User: The target is a bacterial dinitrogenase iron-molybdenum cofactor biosynthesis domain-containing protein.

Target sequence: MKIAITAETSQGLDSQVAQHFGHAPYFILVDIEDGAVTATRDIANPFAEAHQPGEIPEFIRQQNAEVMLSGGMGGRAIEFFTQAGIKTATGATGTVRESLEKYLGGTLVAAAPCAESVAHGHG

Starting antibody Fv, numbered sequentially along each chain: VH: DVQLQESGPGLVKPSQSLSLTCSVTGYSINKFQLLNWIRQFPGNKLEWMGYILQSGKVYYNPSLKNRVSITRDTSKNQFFLKLNSVTAEDTARYYCTRTYENDNYWGQGTLVTVSA VL: DIVMTQSQKFMSTSVGDRVSITCKASQNVGLGLAWYQQKPGQSPKLLIYSATNRATGVPDRFTGSGSGTDFTLTINNMKSEDLADYFCQQNTPNYATFGAGTKLELK

Here is the predicted structure of the unmutated complex.
């Protein structure tokens, strides 16, 4: 499984999760098999300062991520990932490591692509 | 097969500490997962007590803060519950649990009675 | 504190019925809700996680629905082995709380 996480720094699993998907300076790509991390890759966000709608979600899709985790994520990004078959979750806090454990343990809230989720905005 | 088994004293005196061990077989506790303690009171009410992460970080039920600690020993594949200053209201069946993705495992539970 | 309310403590039902058990959260919990089944003398068993997803080995007659504050567990074509206590549980990243439970009984 390949999971992408927004990050404030480039320190792999020890990076702090970024709270804003569109302005995250980094993404951490993590490969996980049977509860064990098999690889990590830190990527600078080329669109952190300025971007057009869909540029950041398309960048993430091009990394072959199956899941996108963030502190917060707007409805347009969630809709893009849903259409691309990429699972999303918001409410991540603390380190990338901690957020991965919470996601895999089922305590990190999954983002919903329903009308209610769009109506409430973002997360 | 993943199995969890609770162990510890079944009777504890008021004001003392309750200490339990969860022994895990079939899966390493040093992987990404949530390892919980949950108790069930007489009358079937369930209460989540806390969980421990692979990093060793712990989250507790705020209603139990300052009385509860959860620790682990990865070399023995065990994690532990300590509850301080117990009263008769802490009489319950105590479960350890493991959650990873769509899998959720519970121990059989162990009854702990707090009585003079 | 997030309080989970299951307003019916008992529900009478018959084999073959469609049964709906409700759970209300005191705050918006998004999709962060699970349902557990507990039969007499057994440990609780996870049925539904993330409001709508069936856990491993759970029959498809069990469905979860809802988001935010209002959630429903539905059992289609109720079977005798489904007579049990049912608990909802919210989990946010840092803690969890359970509902008081709903007991299904035969009429």
């Amino acid at each position: 499984m390949k999971i992408a996480i927004t990050a404030e720094t480039s320190q792999g699993l020890d990076s702090q999760v970024a709270q804003h998907f569109g302005h995250a300076p980094y993404f951490i790509l993590v490969d996980i098999e049977d509860g064990a991390v098999t690889a990590t890759r830190d990527i600078a966000n080329p669109f952190a300062e300025a971007h057009q709608p869909g540029e950041i979600p398309e960048f993430i899709r091009q990394q072959n991520a199956e899941v996108m985790l963030s502190g917060g994520m707007g409805g347009r990004a969630i809709e893009f990932f849903t259409q691309a078959g990429i699972k999303t979750a918001t409410g991540a806090t603390g380190t990338v490591r901690e957020s991965l454990e919470k996601y895999l343990g089922g305590t990190l809230v999954a983002a919903a692509p329903c009308a209610e989720s769009v109506a409430h905005g973002h997360g | 097969d993943v199995q969890l088994q609770e162990s510890g004293p079944g009777l504890v005196k008021p004001s003392q500490s309750l200490s339990l061990t969860c022994s895990v077989t079939g899966y390493s506790i040093n992987k990404f997962q949530l390892l919980n303690w949950i108790r069930q009171f007489p009358g079937n009410k369930l209460e989540w007590m806390g969980y421990i992460l692979q990093s060793g970080k712990v989250y507790y039920n705020p209603s139990l803060k300052n009385r509860v600690s959860i620790t682990r020993d990865t070399s023995k594949n065990q994690f532990f519950l300590k509850l301080n200053s117990v009263t008769a209201e802490d009489t319950a069946r105590y479960y350890c649990t493991r959650t990873y993705e769509n899998d959720n495992y519970w121990g059989q539970g162990t009854l702990v009675t707090v009585s003079a | 504190d997030i309080v989970m309310t299951q307003s019916q403590k008992f529900m009478s039902t018959s084999v073959g019925d469609r049964v709906s058990i409700t759970c209300k959260a005191s705050q918006n919990v998004g999709l962060g809700l699970a349902w557990y089944q507990q039969k007499p003398g057994q440990s609780p068993k996870l049925l539904i996680y993330s409001a709508t997803n069936r856990a491993t080995g759970v029959p498809d007659r069990f469905t979860g629905s809802g988001s935010g504050t209002d959630f429903t567990l539905t059992i289609n074509n109720m079977k005798s082995e489904d007579l049990a206590d049912y608990f909802c549980q919210q989990n946010t990243p840092n803690y969890a709380t359970f509902g008081a439970g709903t007991k299904l009984e035969l009429k």

Model: All structures and binding effects discussed here are computed predictions, not laboratory measurements.

User: What does heavy-chain Phe32 to Tyr do?

Model: This mutation is predicted to be strongly deleterious. Phe32, in CDR-H1, packs against target Ile32, Gly35, Val37, Arg97, Leu100, Glu101 and Leu104, and forms a backbone hydrogen bond with Gly35. With Tyr, no reliable binding pose emerges. The largely hydrophobic pocket may lack room or a partner for the added hydroxyl. The starting design remains the template on which variants are built.

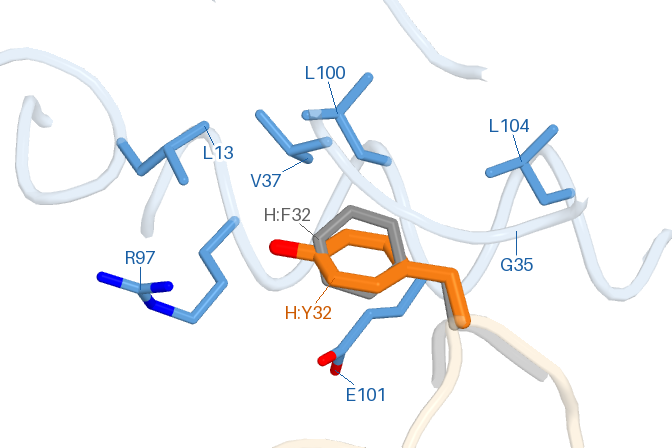
Heavy-chain Phe32 to Tyr near target Val37, Leu100 and Leu104, with the old side chain gray, the new one orange and target residues blue. Dashes in these pictures mark polar contacts in a single prediction; only those that persist from model to model count as bonds in the text.

User: What about heavy-chain Leu34 to Ala?

Model: The variant is expected to be a stronger binder and becomes the template. Leu34, in CDR-H1, touches target Gly105 and Thr107, while Ala reaches only Gly105. Heavy-chain Ser55 gains hydrogen bonds to target Glu101, replacing one from heavy-chain Gln54, and packing against target Arg97 and Glu98 recedes. The smaller side chain may let the loops settle more comfortably against the target's helix.

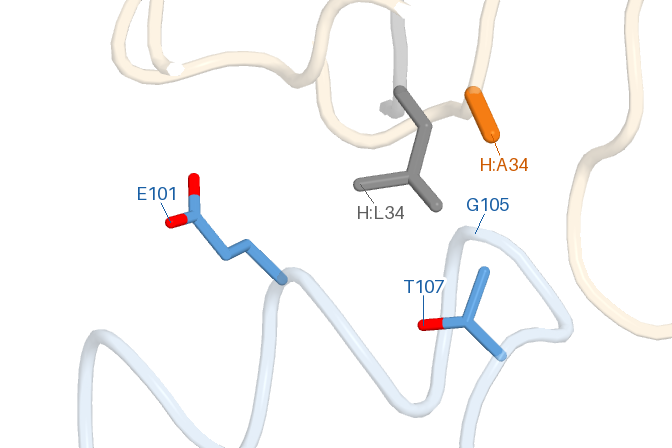
Heavy-chain Leu34 to Ala, with target Glu101, Gly105 and Thr107.

User: And heavy-chain Ser55 to Thr with light-chain Leu31 to Met?

Model: A much weaker binder is expected, so the template stays. Thr55, in CDR-H2, keeps serine's hydrogen bonds to target Glu101 and adds packing against that residue and Arg97. Met31, in CDR-L1, retains leucine's contact with target Ala112 and also reaches Ala110. These added contacts do not explain the decline, and neither mutation can be blamed separately.

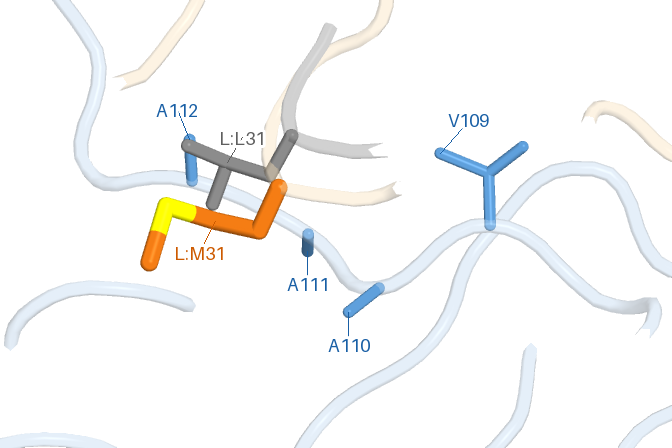
Light-chain Leu31 to Met beside target Val109, Ala110 and Ala112.

User: How does light-chain Gly32 to Met fare?

Model: It is predicted to be deleterious and is not kept. Gly32, in CDR-L1, only grazes target Val109, whereas Met packs against it. That hydrophobic pairing looks reasonable, so the cost may lie elsewhere, perhaps in a loop shape that favors glycine.

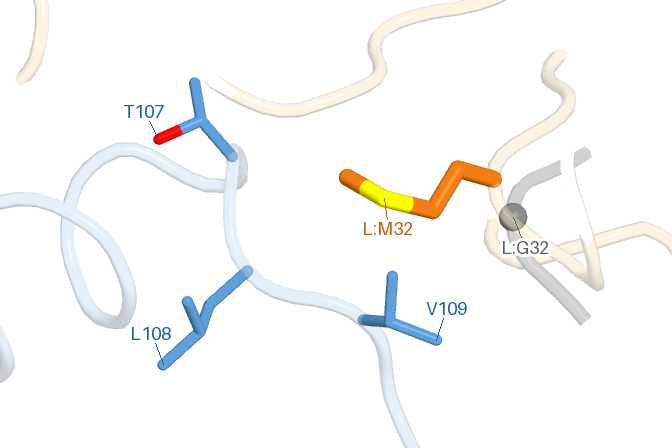
Light-chain Gly32 to Met near target Thr107, Leu108 and Val109.

User: What happens with heavy-chain Tyr100 to Thr?

Model: The change is predicted to be neutral, leaving the template as it is. Tyr100, in CDR-H3, hydrogen-bonds to the backbone of target Gly35 and packs against Gly35 and Leu104. Thr merely brushes target residues Leu104 to Gly106. Meanwhile, heavy-chain Thr99 trades packing on target Gly105 for a hydrogen bond to its backbone, and heavy-chain Glu101 shifts from target Met1 to Tyr103. These adjustments may offset the missing ring.

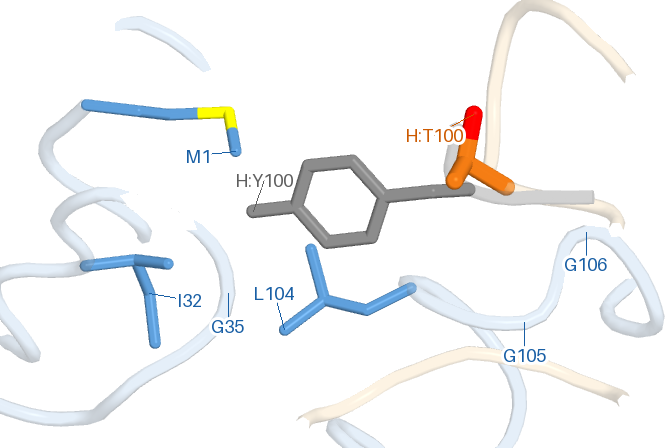
Heavy-chain Tyr100 to Thr, with target Gly35, Leu104, Gly105 and Gly106.

User: And heavy-chain Tyr100 to Glu?

Model: This one is expected to be a far weaker binder and is dropped. Tyrosine's contacts with target Gly35 and Leu104 give way to a complex that cannot be modelled with confidence. Since Thr is tolerated, losing the ring is probably not the main problem. A negative charge may be poorly suited to a spot beside hydrophobic Leu104 and near the target's acidic Asp34.

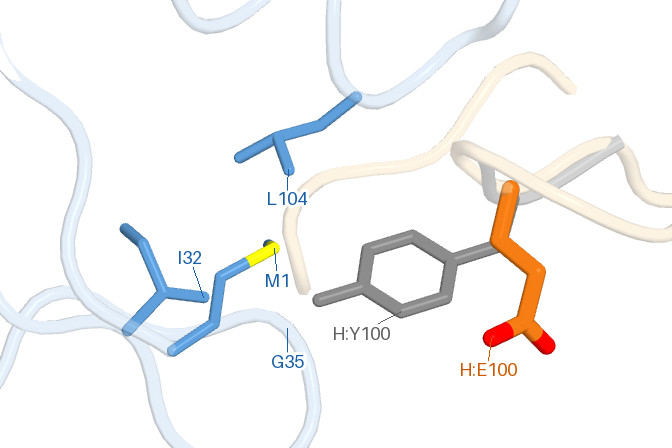
Heavy-chain Tyr100 to Glu near target Ile32, Gly35 and Leu104.

User: What about heavy-chain Ser55 to Lys with light-chain Gly30 to Tyr?

Model: Together they are predicted to be highly deleterious, and the template is unchanged. Ser55 hydrogen-bonds to target Glu101, while Gly30, in CDR-L1, has no consistent target contact. The variant yields no dependable pose, although Lys could in principle pair with glutamate. Both variants that enlarge position 55 fare badly, which may indicate limited space, but each also carries a second mutation.

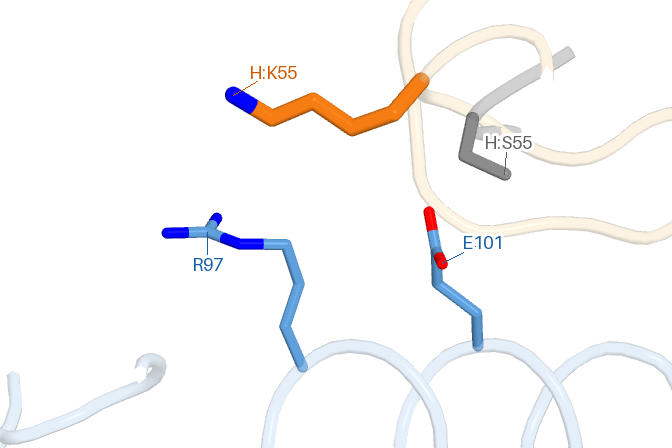
Heavy-chain Ser55 to Lys, with target Arg97 and Glu101.

User: How about heavy-chain Lys57 to Tyr with light-chain Ser50 to Arg?

Model: The pair is expected to give a weaker binder and is set aside. Lys57, in CDR-H2, forms a salt bridge with target Glu98, whereas Tyr only skims target Glu101. In CDR-L2, Ser50 lightly touches target Ala110, while Arg packs on target Tyr103 and hydrogen-bonds to its backbone. Other contacts appear at target Thr107 and Val109. The lost salt bridge might outweigh these gains, though neither mutation is assessed alone.

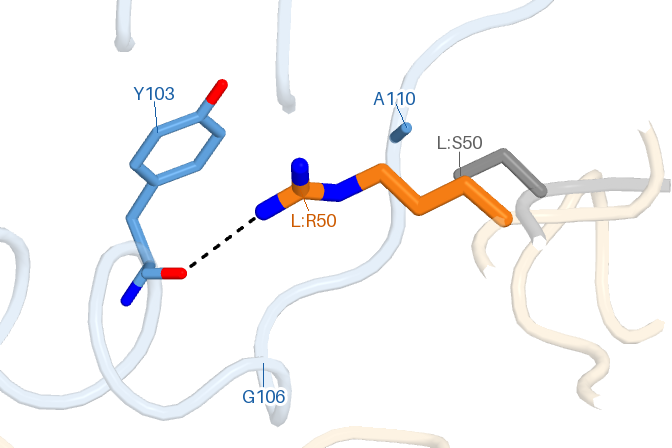
Light-chain Ser50 to Arg near target Tyr103, Gly106 and Ala110.

User: What do heavy-chain Asn30 to Asp and heavy-chain Asn104 to Gln do?

Model: Their combined effect is predicted to be neutral, and they are not carried forward. Neither position 30 in CDR-H1 nor position 104 in CDR-H3 holds a stable target contact before or after, which probably explains the tolerance.

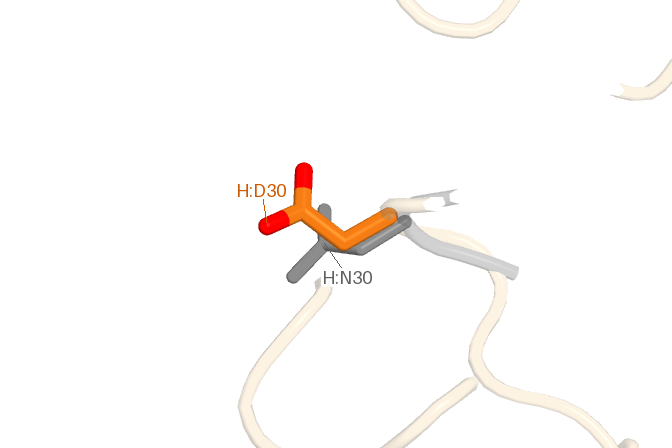
Heavy-chain Asn30 to Asp, with no target residue close enough to be drawn.

User: And heavy-chain Ala34 to Tyr with light-chain Gly32 to Val?

Model: This variant is expected to be a much weaker binder, so the template holds. Ala34 rests on target Gly105 and Gly32 just reaches target Val109, but with both replaced there is no trustworthy pose. Crowding is plausible at either site, since Ala outperforms Leu at the first and Gly outperforms Met at the second. Their separate shares are unknown.

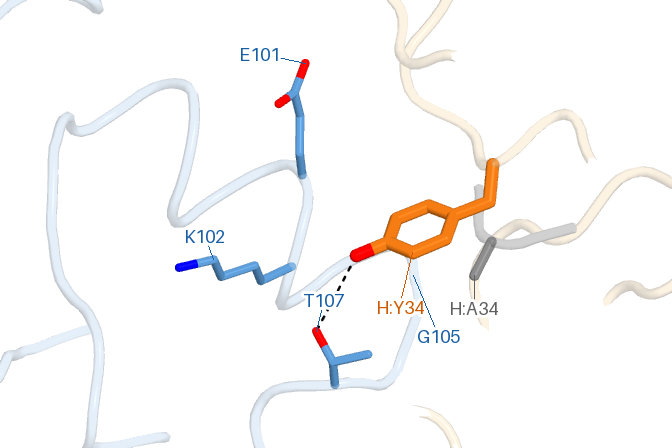
Heavy-chain Ala34 to Tyr among target Glu101, Lys102, Gly105 and Thr107.

User: What does heavy-chain Leu53 to Val do?

Model: The mutation is predicted to be deleterious and is not adopted. Both side chains pack against target Glu101 from CDR-H2, and the variant even gains contacts elsewhere, with target Asp34, Arg97 and Thr107. The contacts offer no clear explanation, though the shorter, beta-branched Val may fit less well.

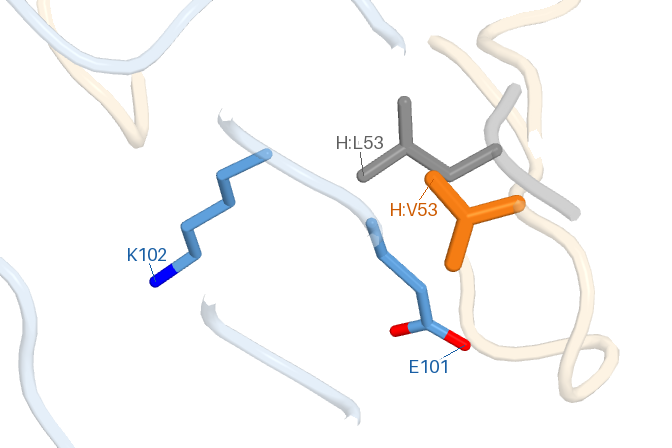
Heavy-chain Leu53 to Val beside target Glu101 and Lys102.

User: What about light-chain Asn28 to His with light-chain Gly30 to Asp?

Model: The pair is predicted to be neutral, and the template remains. Position 28 makes no lasting contact as either residue, and position 30 goes from none to a faint touch on target Ala110 and Ala112. This part of CDR-L1 appears peripheral.

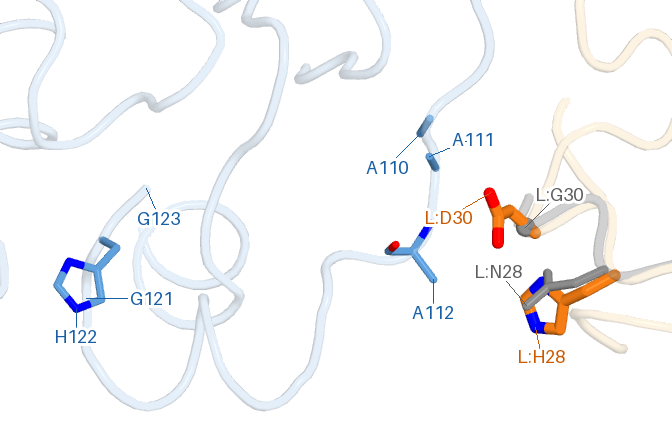
Light-chain Asn28 to His and Gly30 to Asp, with target Ala110, Ala112 and His122.

User: How does heavy-chain Gln54 to Leu with light-chain Asn91 to Lys fare?

Model: This combination is predicted to be beneficial and becomes the template. In CDR-H2, Gln54 hardly touches target Glu101, whereas Leu54 hydrogen-bonds to it through its own backbone. In CDR-L3, Asn91 has a hydrogen bond to the backbone of target Gly106, which Lys gives up for light contact with Gly106 and Val109. Leucine's side chain cannot hydrogen-bond, so any benefit there may come from loop positioning. Neither mutation can be credited alone.

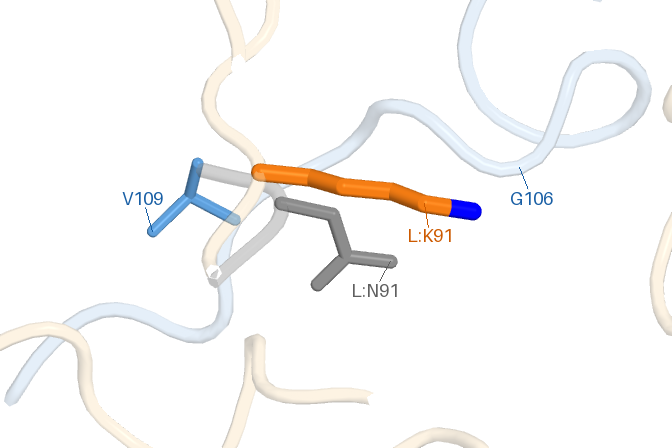
Light-chain Asn91 to Lys near target Gly106 and Val109.

User: And heavy-chain Glu101 to Leu?

Model: A stronger binder is expected, and this variant is the new template. Heavy-chain Glu101, in CDR-H3, packs on target Met1 and forms a backbone-to-backbone hydrogen bond with target Leu104. Leu preserves both and adds packing against target Tyr103 and Leu104, although heavy-chain Phe32 loses contact with target Ile32. A nonpolar side chain probably suits this hydrophobic patch better than a carboxylate, which is costly to remove from water.

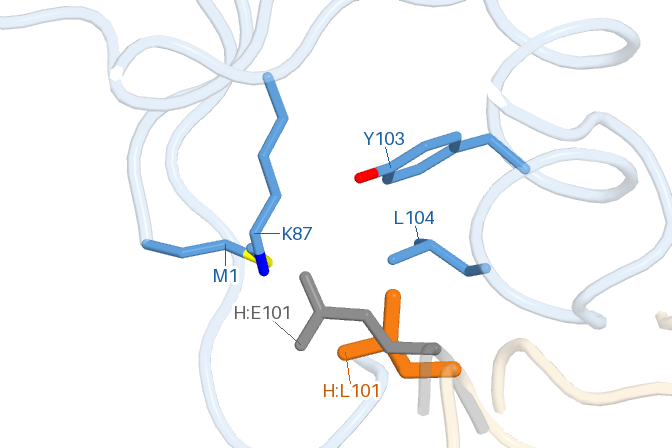
Heavy-chain Glu101 to Leu, with target Met1, Tyr103 and Leu104.

User: Which design is best overall?

Model: The current template, which carries heavy-chain Leu34 to Ala, Gln54 to Leu and Glu101 to Leu, plus light-chain Asn91 to Lys. It is expected to be a much stronger binder than the starting design, and its interface is modelled with confidence.

Its sequence is: VH: DVQLQESGPGLVKPSQSLSLTCSVTGYSINKFQALNWIRQFPGNKLEWMGYILLSGKVYYNPSLKNRVSITRDTSKNQFFLKLNSVTAEDTARYYCTRTYLNDNYWGQGTLVTVSA VL: DIVMTQSQKFMSTSVGDRVSITCKASQNVGLGLAWYQQKPGQSPKLLIYSATNRATGVPDRFTGSGSGTDFTLTINNMKSEDLADYFCQQKTPNYATFGAGTKLELK

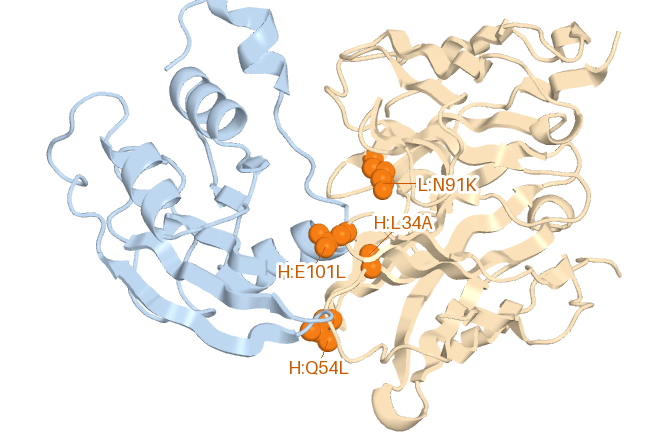
The whole final complex, with the target pale blue, the binder pale orange and side chains that differ from the start as orange spheres.

User: What does this target want from a binder?

Model: The predictions favor an interface carried by the heavy chain, centered on the target's helix around Leu100 to Gly105 and its loop at Asp34 and Gly35. Among heavy-chain positions, they favor Phe at 32 in the pocket lined by target Val37, Leu100 and Leu104, a small Ala at 34 over target Gly105, and hydrophobic Leu at 101 against target Met1, Tyr103 and Leu104. Leu is preferred to Val at 53, and uncharged Tyr or Thr serves at 100.

Polar heavy-chain contacts surround this core in the final model: Lys31 forms a salt bridge with target Asp34, and Tyr51, Ser55 and Tyr59 hydrogen-bond to target Thr107, Glu101 and Lys102, respectively. Heavy-chain Leu54 and light-chain Lys91 are supported only as a pair.

The predictions disfavor an added hydroxyl at heavy-chain 32, a negative charge at heavy-chain 100, and bulk at heavy-chain 34 or light-chain 32, with weaker evidence against enlarging heavy-chain 55. Extra contacts alone do not reliably improve predicted binding, and fit within the heavy-chain core appears to matter more.